Replacements in a minibinder against a cupin domain-containing protein

The target was a cupin domain-containing protein from Oscillospiraceae.

Target sequence, possibly a single domain: MELKHPVTGRETGGQFSYHLVRVAPGKAIGTHVHQAQLETHEVLAGSGACVSGGVRLDYAPGVVSILPQGELHEVTAGPEGLCLFAKFIPALL

Starting binder: SLFDRPKSKRIQTSGDYKKALKIYEDAAKKFPKYPDIPLDYYLLAAYVSGKDPKKKEKAKKLNKKADDARKKFLKLFQ

The two are predicted to dock like this:
């Protein structure tokens, strides 16, 4: 997994952050939760899925997924990998 | 590169989008120079409006605003 931070809490006074996330083919961001943040994914390239709160959300370029605060979720990349924007309100970093 | 950002085709959620809509609406008022926040708000608001046949024109206007906001996004990374 590669993670870049084009906009961090430093620039927004802790109020939101953006992160560019790349997941290698067949790899995953393991199940986790953000208790404080609304999390939104905008898929830029590749394919994959997110399982959030037991619901499977299929990822393809142009998909925007909204993950409510406090939901456990896992992101898995497809055979070509997955590139997405992760956006947090309030800021994750 | 982020300049070849695909047009948003589908918005989806695993849970209650009404709270997300309020959070985005409030953030869009505070941070108008960060077009991704208004973009996500317009996409979600258009999706919600599009469920109501009486609000189809509102949904079209919100999708237009989303397209405009997407074009402004390029400046955050230049």
């Amino acid at each position: 997994m590669e993670l870049k931070h084009p906009v961090t809490g430093r620039e927004t006074g802790g109020q939101f952050s953006y992160h560019l996330v790349r997941v290698a083919p067949g790899k995953a961001i393991g199940t986790h939760v953000h208790q404080a943040q609304l999390e939104t994914h905008e898929v830029l390239a590749g394919s994959g899925a997110c399982v959030s709160g037991g619901v499977r959300l299929d990822y393809a370029p142009g998909v925007v997924s909204i993950l409510p605060q406090g939901e456990l979720h896992e992101v898995t990349a497809g055979p070509e990998g997955l590139c997405l924007f992760a956006k947090f309100i309030p800021a994750l970093l | 590169s982020l300049f070849d950002r695909p047009k948003s085709k589908r918005i989806q959620t695993s849970g209650d989008y009404k709270k997300a809509l309020k959070i985005y609406e409030d953030a869009a008022k505070k941070f108008p120079k960060y077009p991704d926040i208004p973009l996500d708000y317009y996409l979600l608001a258009a999706y919600v409006s599009g469920k109501d046949p009486k609000k189809k024109e509102k949904a079209k206007k919100l999708n237009k605003k989303a397209d405009d906001a997407r074009k402004k996004f390029l400046k955050l990374f230049q």

All structures and effects on binding were computed, not measured, and reflect how a structure prediction model judged the interface.

1. The first round made Ser8Lys/Leu39Ala. Binder loop residue Ser8 had grazed target Gly62 and Val64, and Leu39 in helix 2 had grazed target Glu42. The prediction was that, if these replacements were made, the binder would bind better, and the variant became the incumbent. Lys8 only brushed target Gly62 and Ala39 had no lasting contact, but binder Lys9 now rested on target Val64 and binder Arg10 formed a backbone hydrogen bond with target Gly62. The benefit may have come from better seating of these neighbours.

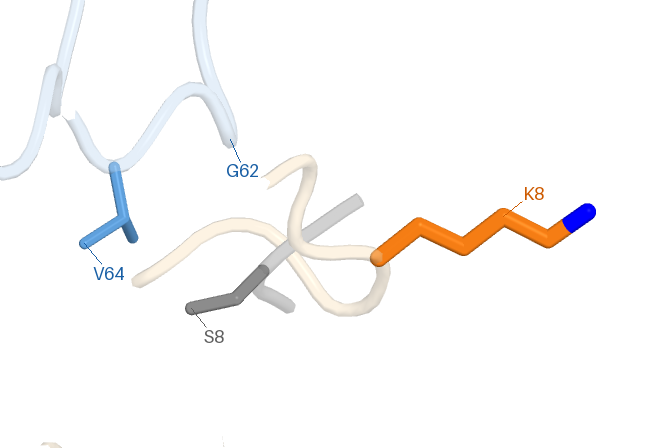
Ser8Lys near target Gly62 and Val64, with the old side chain gray, the new one orange and target residues blue. Only one of the repeated predictions is pictured each time, with dashes for its possible hydrogen bonds; some don't hold up in repeat predictions, and the text doesn't count them.

2. Tyr24Phe/Asp36Asn altered two binder helices. Tyr24 in helix 1 had lain against target Leu38 and Ile89 and hydrogen-bonded to Thr40. Asp36 in helix 2 had touched target Tyr18 and formed a salt bridge with Lys87, close to the like-charged Glu42. Predicted binding went down against the incumbent. The variant could not be placed reliably, so the removal of polar interactions was only a possible explanation.

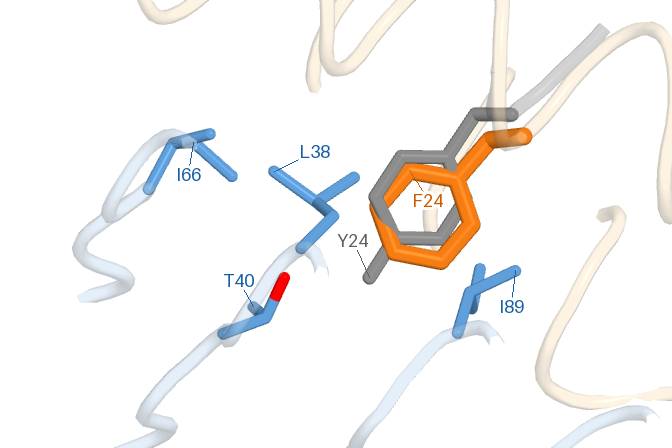
Tyr24Phe laid onto the earlier design's pose, with target Leu38, Thr40, Ile66 and Ile89.

3. Lys9Arg/Ala27Leu changed a loop lysine lying against target Glu42 and Val64 and a helix 1 alanine that scarcely reached target Ile89. Swapping these in left a stronger predicted binder, which became the incumbent. Arg9 kept both contacts and added a salt bridge to target Glu42, despite the nearby positive Lys87. Leu27 reached target Phe16 and Ile89. Charge pairing and fuller hydrophobic packing could each have helped.

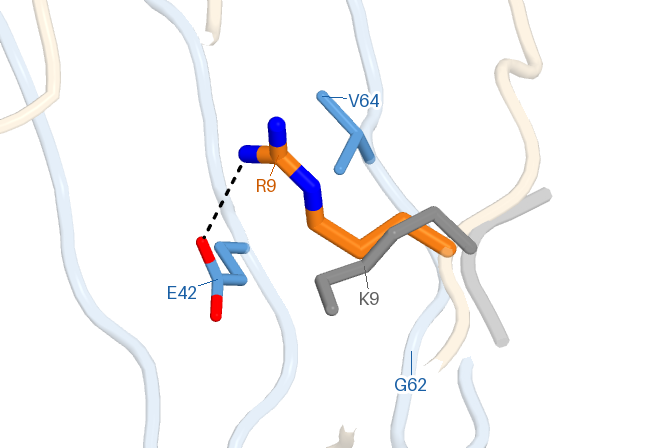
Lys9Arg with target Glu42, Gly62 and Val64.

4. Next came Gln12Tyr/Phe31Leu/Phe77Val. Gln12, in the binder's strand, had touched target Val63, hydrogen-bonded to the Asp58 backbone and paired with the backbones of Val64 and Ile66. Binder loop residue Phe31 had covered target Thr12, Gln15 and Phe16, and Phe77 in helix 3 had met target Phe85. The variant was annotated as binding far worse in the model. Tyr12 kept the pairing and reached target Leu57 but lost the Asp58 bond, Leu31 lost target Thr12, and Val77 disengaged. Any of these losses might have contributed.

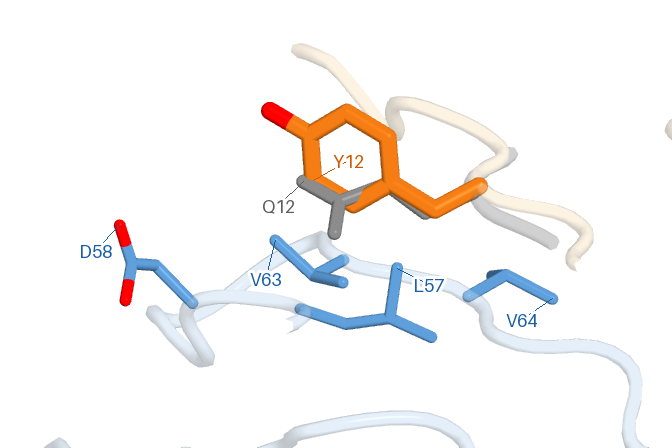
Gln12Tyr with target Leu57, Asp58, Val63 and Val64.

5. Phe31Met/Tyr34Gly replaced two aromatic loop residues, the first touching target Thr12, Gln15 and Phe16, the second target Val7 and Phe16. With both applied, predicted binding was greatly reduced. Met31 kept the same partners, while Gly34 only skimmed target Phe16. Losing both rings may have thinned the packing there, and glycine may have loosened the loop.

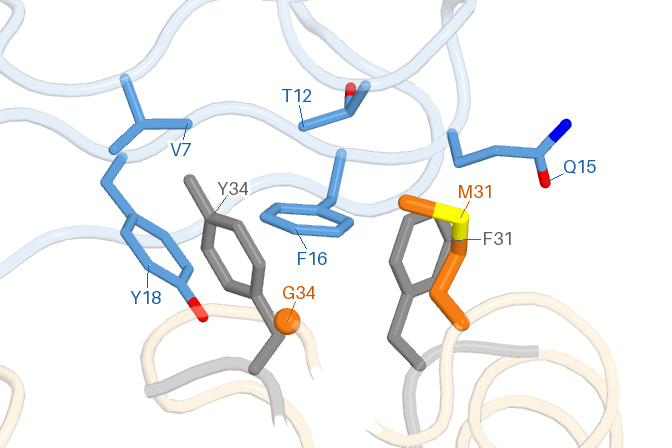
Phe31Met/Tyr34Gly with target Val7, Thr12, Gln15, Phe16 and Tyr18.

6. Gln12Tyr/Phe77Tyr changed the glutamine bonded to the target Asp58 backbone and the ring resting on target Phe85. If this pair was introduced, the binder was expected to bind worse. Tyr12 again traded the Asp58 bond for contact with target Leu57, and Tyr77 moved to target Lys4. Tyrosine may have been too bulky for the strand site, although its effect was not isolated.

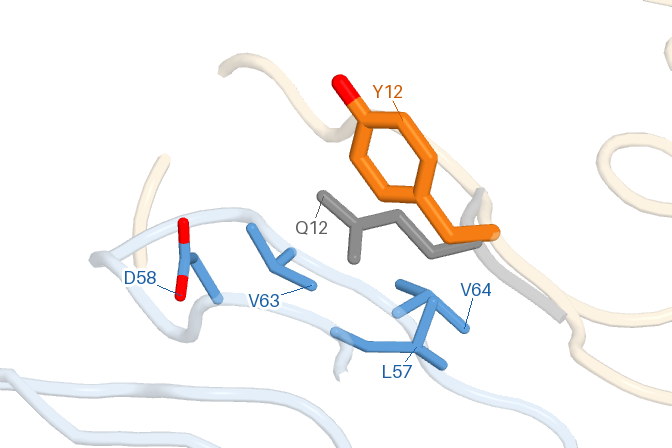
Gln12Tyr beside target Leu57, Asp58, Val63 and Val64.

7. Arg9Lys/Ala20Val changed the arginine bridged to target Glu42 and a helix 1 alanine set against target Leu38. Computed binding fell far below the incumbent's. Lys9 held no stable contact, and Val20 only grazed target Leu38 and Ile66. Together with round 3, this suggested that arginine's longer reach suited Glu42, though the branched valine may also have fitted poorly.

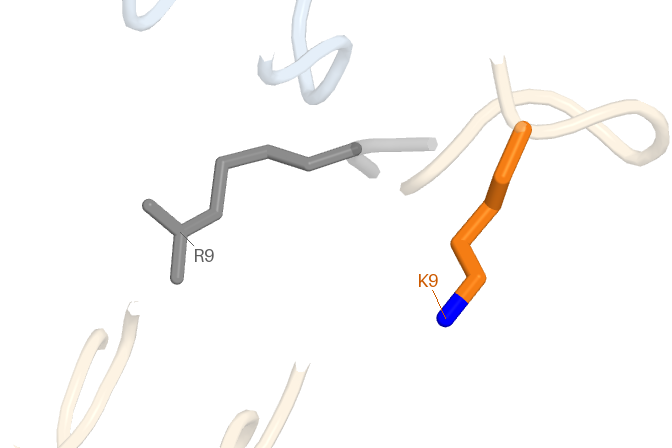
Arg9Lys, with the old binder laid onto the new pose and no target residue near enough to draw.

8. Ser14Leu/Asp16Val altered the loop after the binder's strand. Ser14 had touched target Ser52 and Val55 and hydrogen-bonded to target Glu71, while Asp16 had brushed target Pro68. The swap left a much weaker predicted binder with no dependable placement. Leucine cannot supply serine's side-chain hydrogen bond and may have crowded a small polar site.

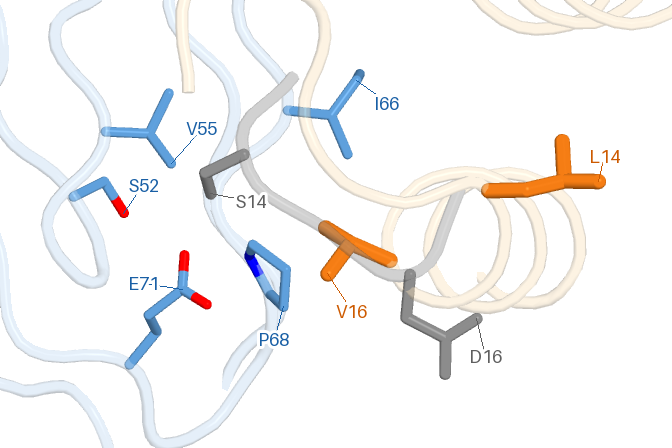
Ser14Leu/Asp16Val laid onto the earlier design's pose, with target Ser52, Val55, Ile66, Pro68 and Glu71.

9. Tyr24Phe/Leu76Lys changed the tyrosine bonded to target Thr40 and a helix 3 leucine with no regular target contact. The computed annotation was that it bound about as well, and the incumbent was retained. Phe24 lost the hydrogen bond but still lay against target Leu38, Thr40 and Ile89. The ring appeared to matter more than the hydroxyl here, which cast suspicion on Asp36Asn in round 2.

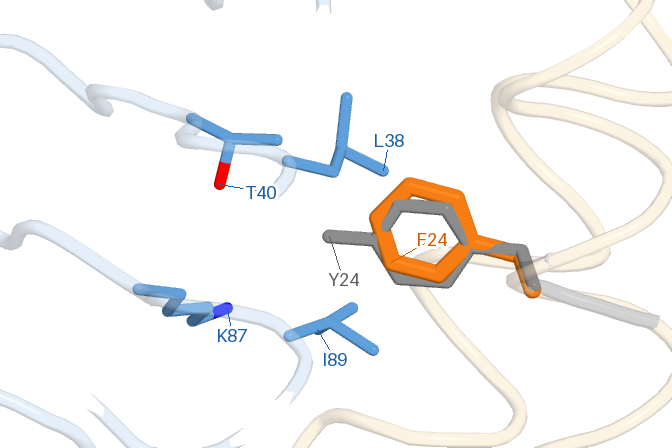
Tyr24Phe with target Leu38, Thr40, Lys87 and Ile89.

10. Gln12Asn/Phe77Leu shortened the residues contacting target Asp58 and Phe85, respectively. With these applied, predicted binding was roughly maintained, and the incumbent stayed. Asn12 kept the bond to the target Asp58 backbone and touched Leu57, while Leu77 lost steady contact. The ring at binder position 77 thus seemed dispensable, making Tyr12 the likelier problem in round 6.

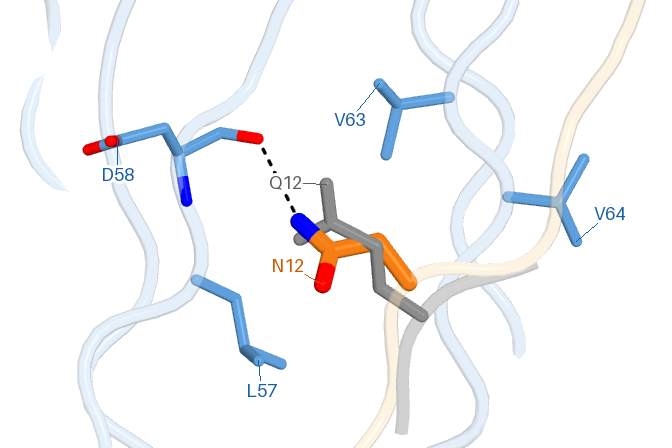
Gln12Asn with target Leu57, Asp58, Val63 and Val64.

11. This round made Tyr34Asn/Pro38Gln/Lys71Glu. Binder Tyr34 had touched target Val7 and Phe16, whereas Pro38 in helix 2 and Lys71 in helix 3 had no persistent target partners. If all three were made, the binder was predicted to bind better, and they were carried forward. Asn34 merely brushed target Phe16, and the other two remained out of contact. Binder Ile11 gained packing against target Ile66, and binder Asp36 a hydrogen bond to target Tyr18, but other contacts were lost. The contacts gave no clear explanation; effects on the binder's own helices or charge were possible.

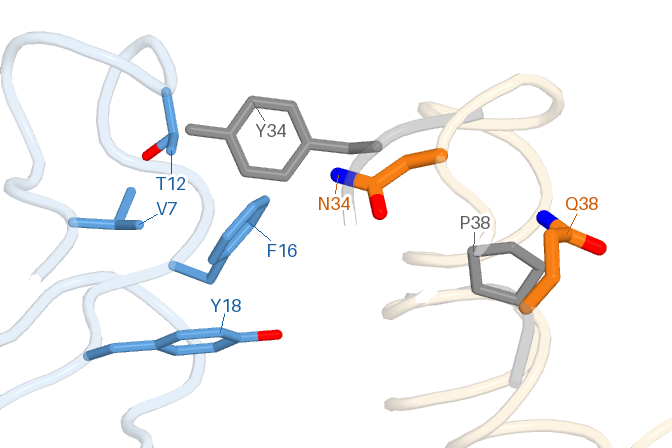
Tyr34Asn/Pro38Gln with target Val7, Thr12, Phe16 and Tyr18.

12. Tyr24Phe/Glu71Lys removed the hydroxyl bonded to target Thr40 and restored lysine at binder position 71, which had no steady target contact. Modelled binding was sharply down against the incumbent. Phe24 still met target Leu38, Thr40 and Ile89, and Lys71 found no partner. Since Phe24 had been tolerated in round 9, an indirect effect of the charge reversal was plausible, though the hydroxyl might have mattered more in this background.

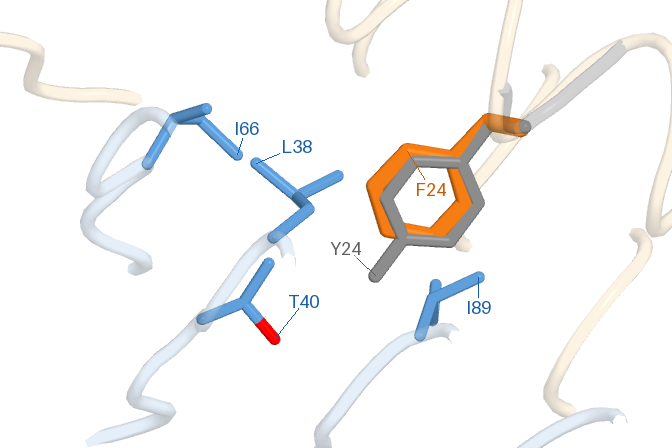
Tyr24Phe with target Leu38, Thr40, Ile66 and Ile89.

13. Pro6Lys/Ile11Arg changed a loop proline nestled against target Leu44, Pro61 and Gly62 and a strand isoleucine lying on target Val64 and Ile66. Swapping these in gave a far weaker binder in the prediction, and its position on the target was uncertain. Long, charged side chains probably suited these largely nonpolar patches poorly.

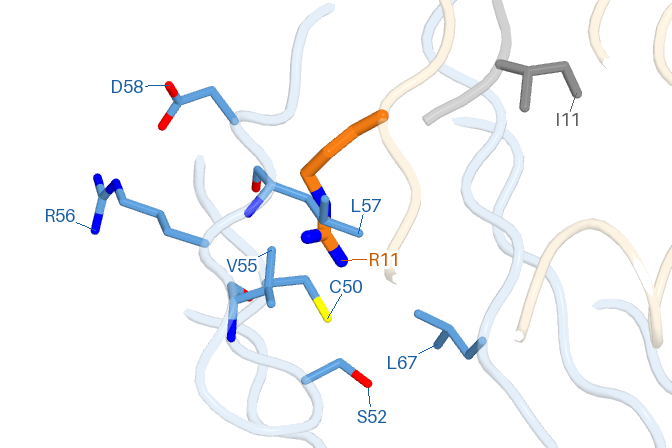
Ile11Arg laid onto the earlier design's pose, with target residues including Ser52, Val55, Leu57 and Asp58.

14. Arg10Leu/Ile11Phe altered the binder's strand. Arg10 had touched target Val63 and paired with the backbones of Gly62 and Val64, and Ile11 had covered target Val64 and Ile66. The predicted annotation was much worse binding. Leu10 kept the backbone bonds but lost target Val63, and Phe11 retained only target Ile66. Backbone pairing apparently was not enough without well-fitting side chains.

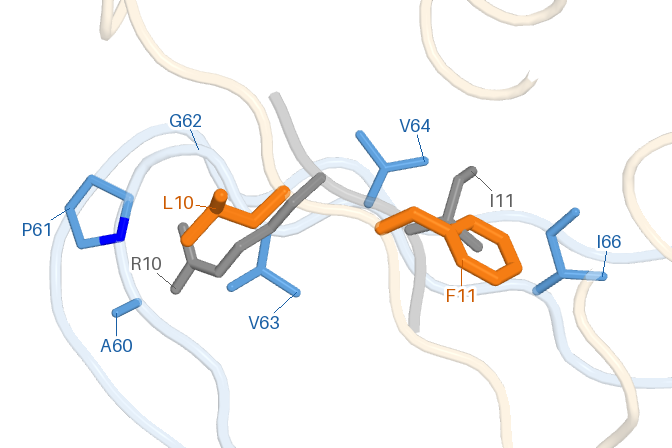
Arg10Leu/Ile11Phe with target Ala60 through Val64, and Ile66.

15. In Leu2Arg/Arg5Leu/Gln12Tyr, binder Leu2 had lacked a steady partner, Arg5 had bridged to target Glu42 and touched Phe85, and Gln12 had lain along target Val63, Val64 and Ile66. With the three applied, binding was expected to be reduced. Arg2 grazed target Arg22, Leu5 shifted to target Leu44, and Tyr12 added target Leu57. The lost salt bridge was a plausible cost. Tyr12 remained suspect too, although this incumbent already lacked the bond to target Asp58.

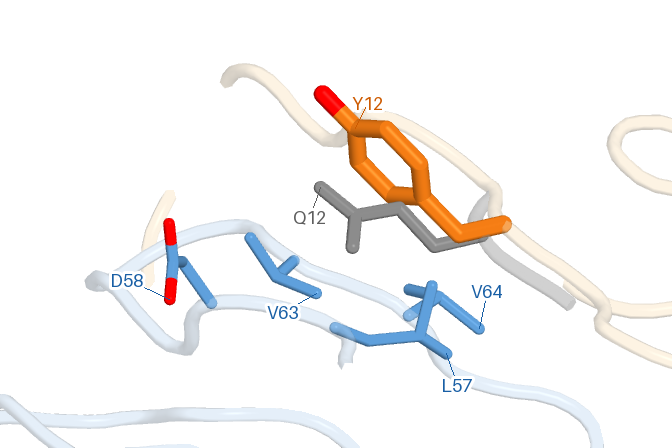
Gln12Tyr near target Leu57, Asp58, Val63 and Val64.

16. Ser1Met/Phe3Arg altered the binder's N-terminal loop, where Ser1 had brushed target Met1 and Glu2, and Phe3 had rested on target Glu2 and Cys83. If both were made, the model indicated, the binder would bind worse. Neither new residue held a contact, suggesting that the phenylalanine ring had helped tether this end.

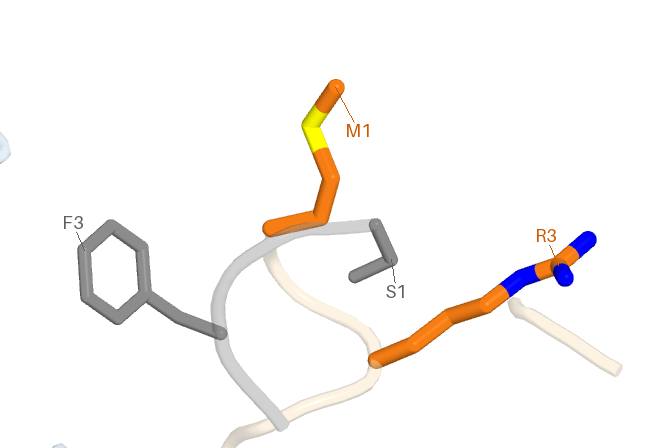
Ser1Met/Phe3Arg, with the old binder laid onto the new pose and no target residue near enough to draw.

17. Lys30Arg/Asp40Pro changed a helix 1 lysine hydrogen-bonded to target Gln15 and a helix 2 aspartate bridged to target Lys87, near Glu42. Predicted binding dropped steeply against the incumbent, and no trustworthy arrangement of the complex emerged. Proline seemed the likelier cause, since it removed the negative charge and could have disrupted the helix.

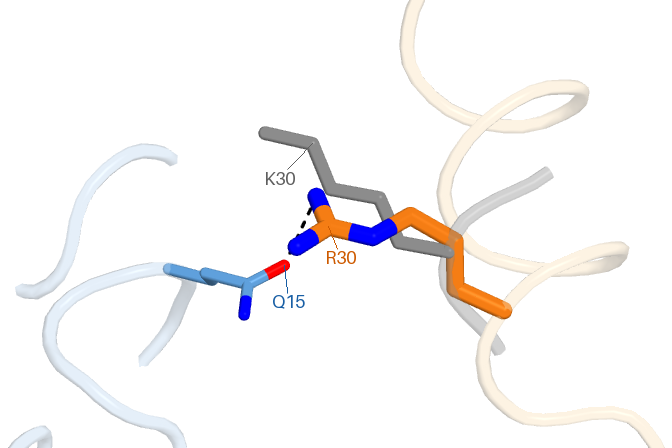
Lys30Arg with target Gln15.

18. Phe3Trp/Pro6Lys/Arg70Leu followed. Binder Phe3 had touched target Glu2 and Cys83, Pro6 had sat on target Leu44, Pro61 and Gly62, and Arg70 in helix 3 had bridged to target Glu42. The swap left a much weaker modelled binder. Trp3 moved to target Leu44, Lys6 disengaged, and Leu70 hardly reached target Glu42. The lost proline packing and salt bridge could both have contributed.

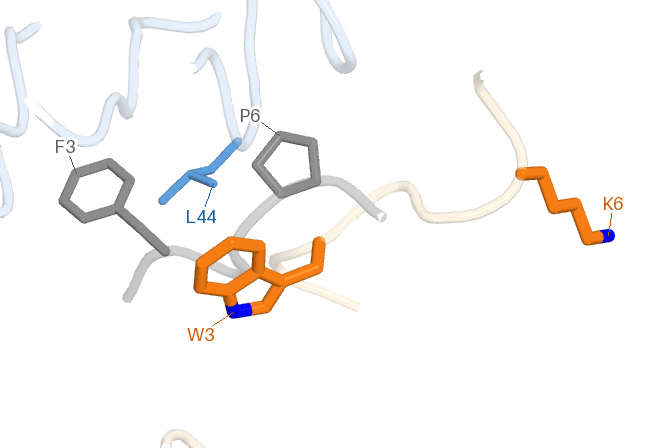
Phe3Trp/Pro6Lys with target Leu44, the old binder laid onto the new pose.

19. Phe3His/Ala20Leu changed the ring on target Glu2 and Cys83 and the alanine on target Leu38. The variant was annotated as a worse binder by prediction. His3 only skimmed target Met1 and Glu2, and Leu20 met target Ile66 instead of Leu38. As in round 7, a larger residue at binder position 20 may have disturbed a close fit, though the loosened N-terminal contact could equally have mattered.

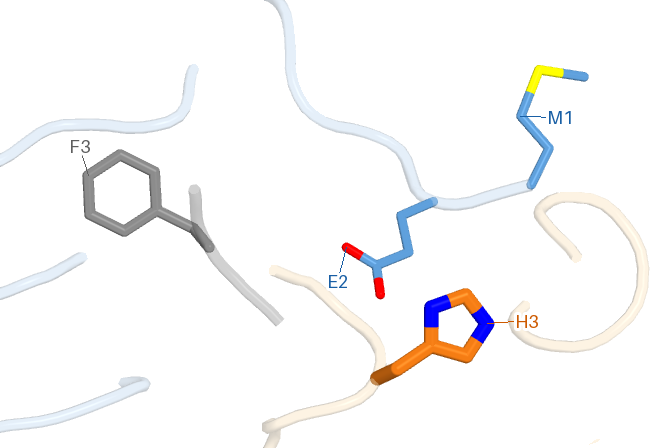
Phe3His with target Met1 and Glu2, the old binder laid onto the new pose.

The best design was the incumbent from round 11, carrying Ser8Lys/Lys9Arg/Ala27Leu/Tyr34Asn/Pro38Gln/Leu39Ala/Lys71Glu. It was predicted to bind far better than the starting design, and its interface was modelled with confidence.

Final binder: SLFDRPKKRRIQTSGDYKKALKIYEDLAKKFPKNPDIQADYYLLAAYVSGKDPKKKEKAKKLNKKADDAREKFLKLFQ

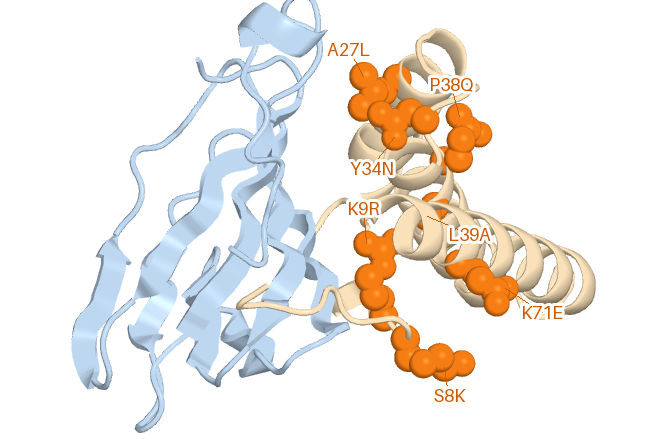
The final complex, with the target pale blue, the binder pale orange and side chains that differ from the start as orange spheres.

The predictions favored a binder strand at positions 10 to 12 paired with the backbone of target Gly62, Val64 and Ile66. Its preferred side chains were Arg10 against target Val63, a branched hydrophobic Ile11, and an amide, Gln or Asn, at 12. On either side, binder Pro6 covered target Leu44 and Pro61, and the small, polar Ser14 bonded to target Ser52 and Glu71.

They also favored hydrophobic cover of target Leu38, Ile89 and Phe16 by a small Ala20, Ile23, an aromatic residue at 24, Leu27 and Phe31 on the binder. Binder Arg5, Arg9 and Arg70 supplied positive charge to target Glu42, while binder Asp40 paired with target Lys87 and binder Asp36 bonded to target Tyr18. Phe3 and the non-contacting Glu71 of the binder also seemed worth keeping.

Predicted binding fell in variants with positive charge at binder positions 3, 6 or 11, tyrosine at 12, larger residues at 14 or 20, loss of the ring at 31, proline at 40, or loss of an arginine facing target Glu42. Because every round combined replacements, these preferences for individual positions remained inferences.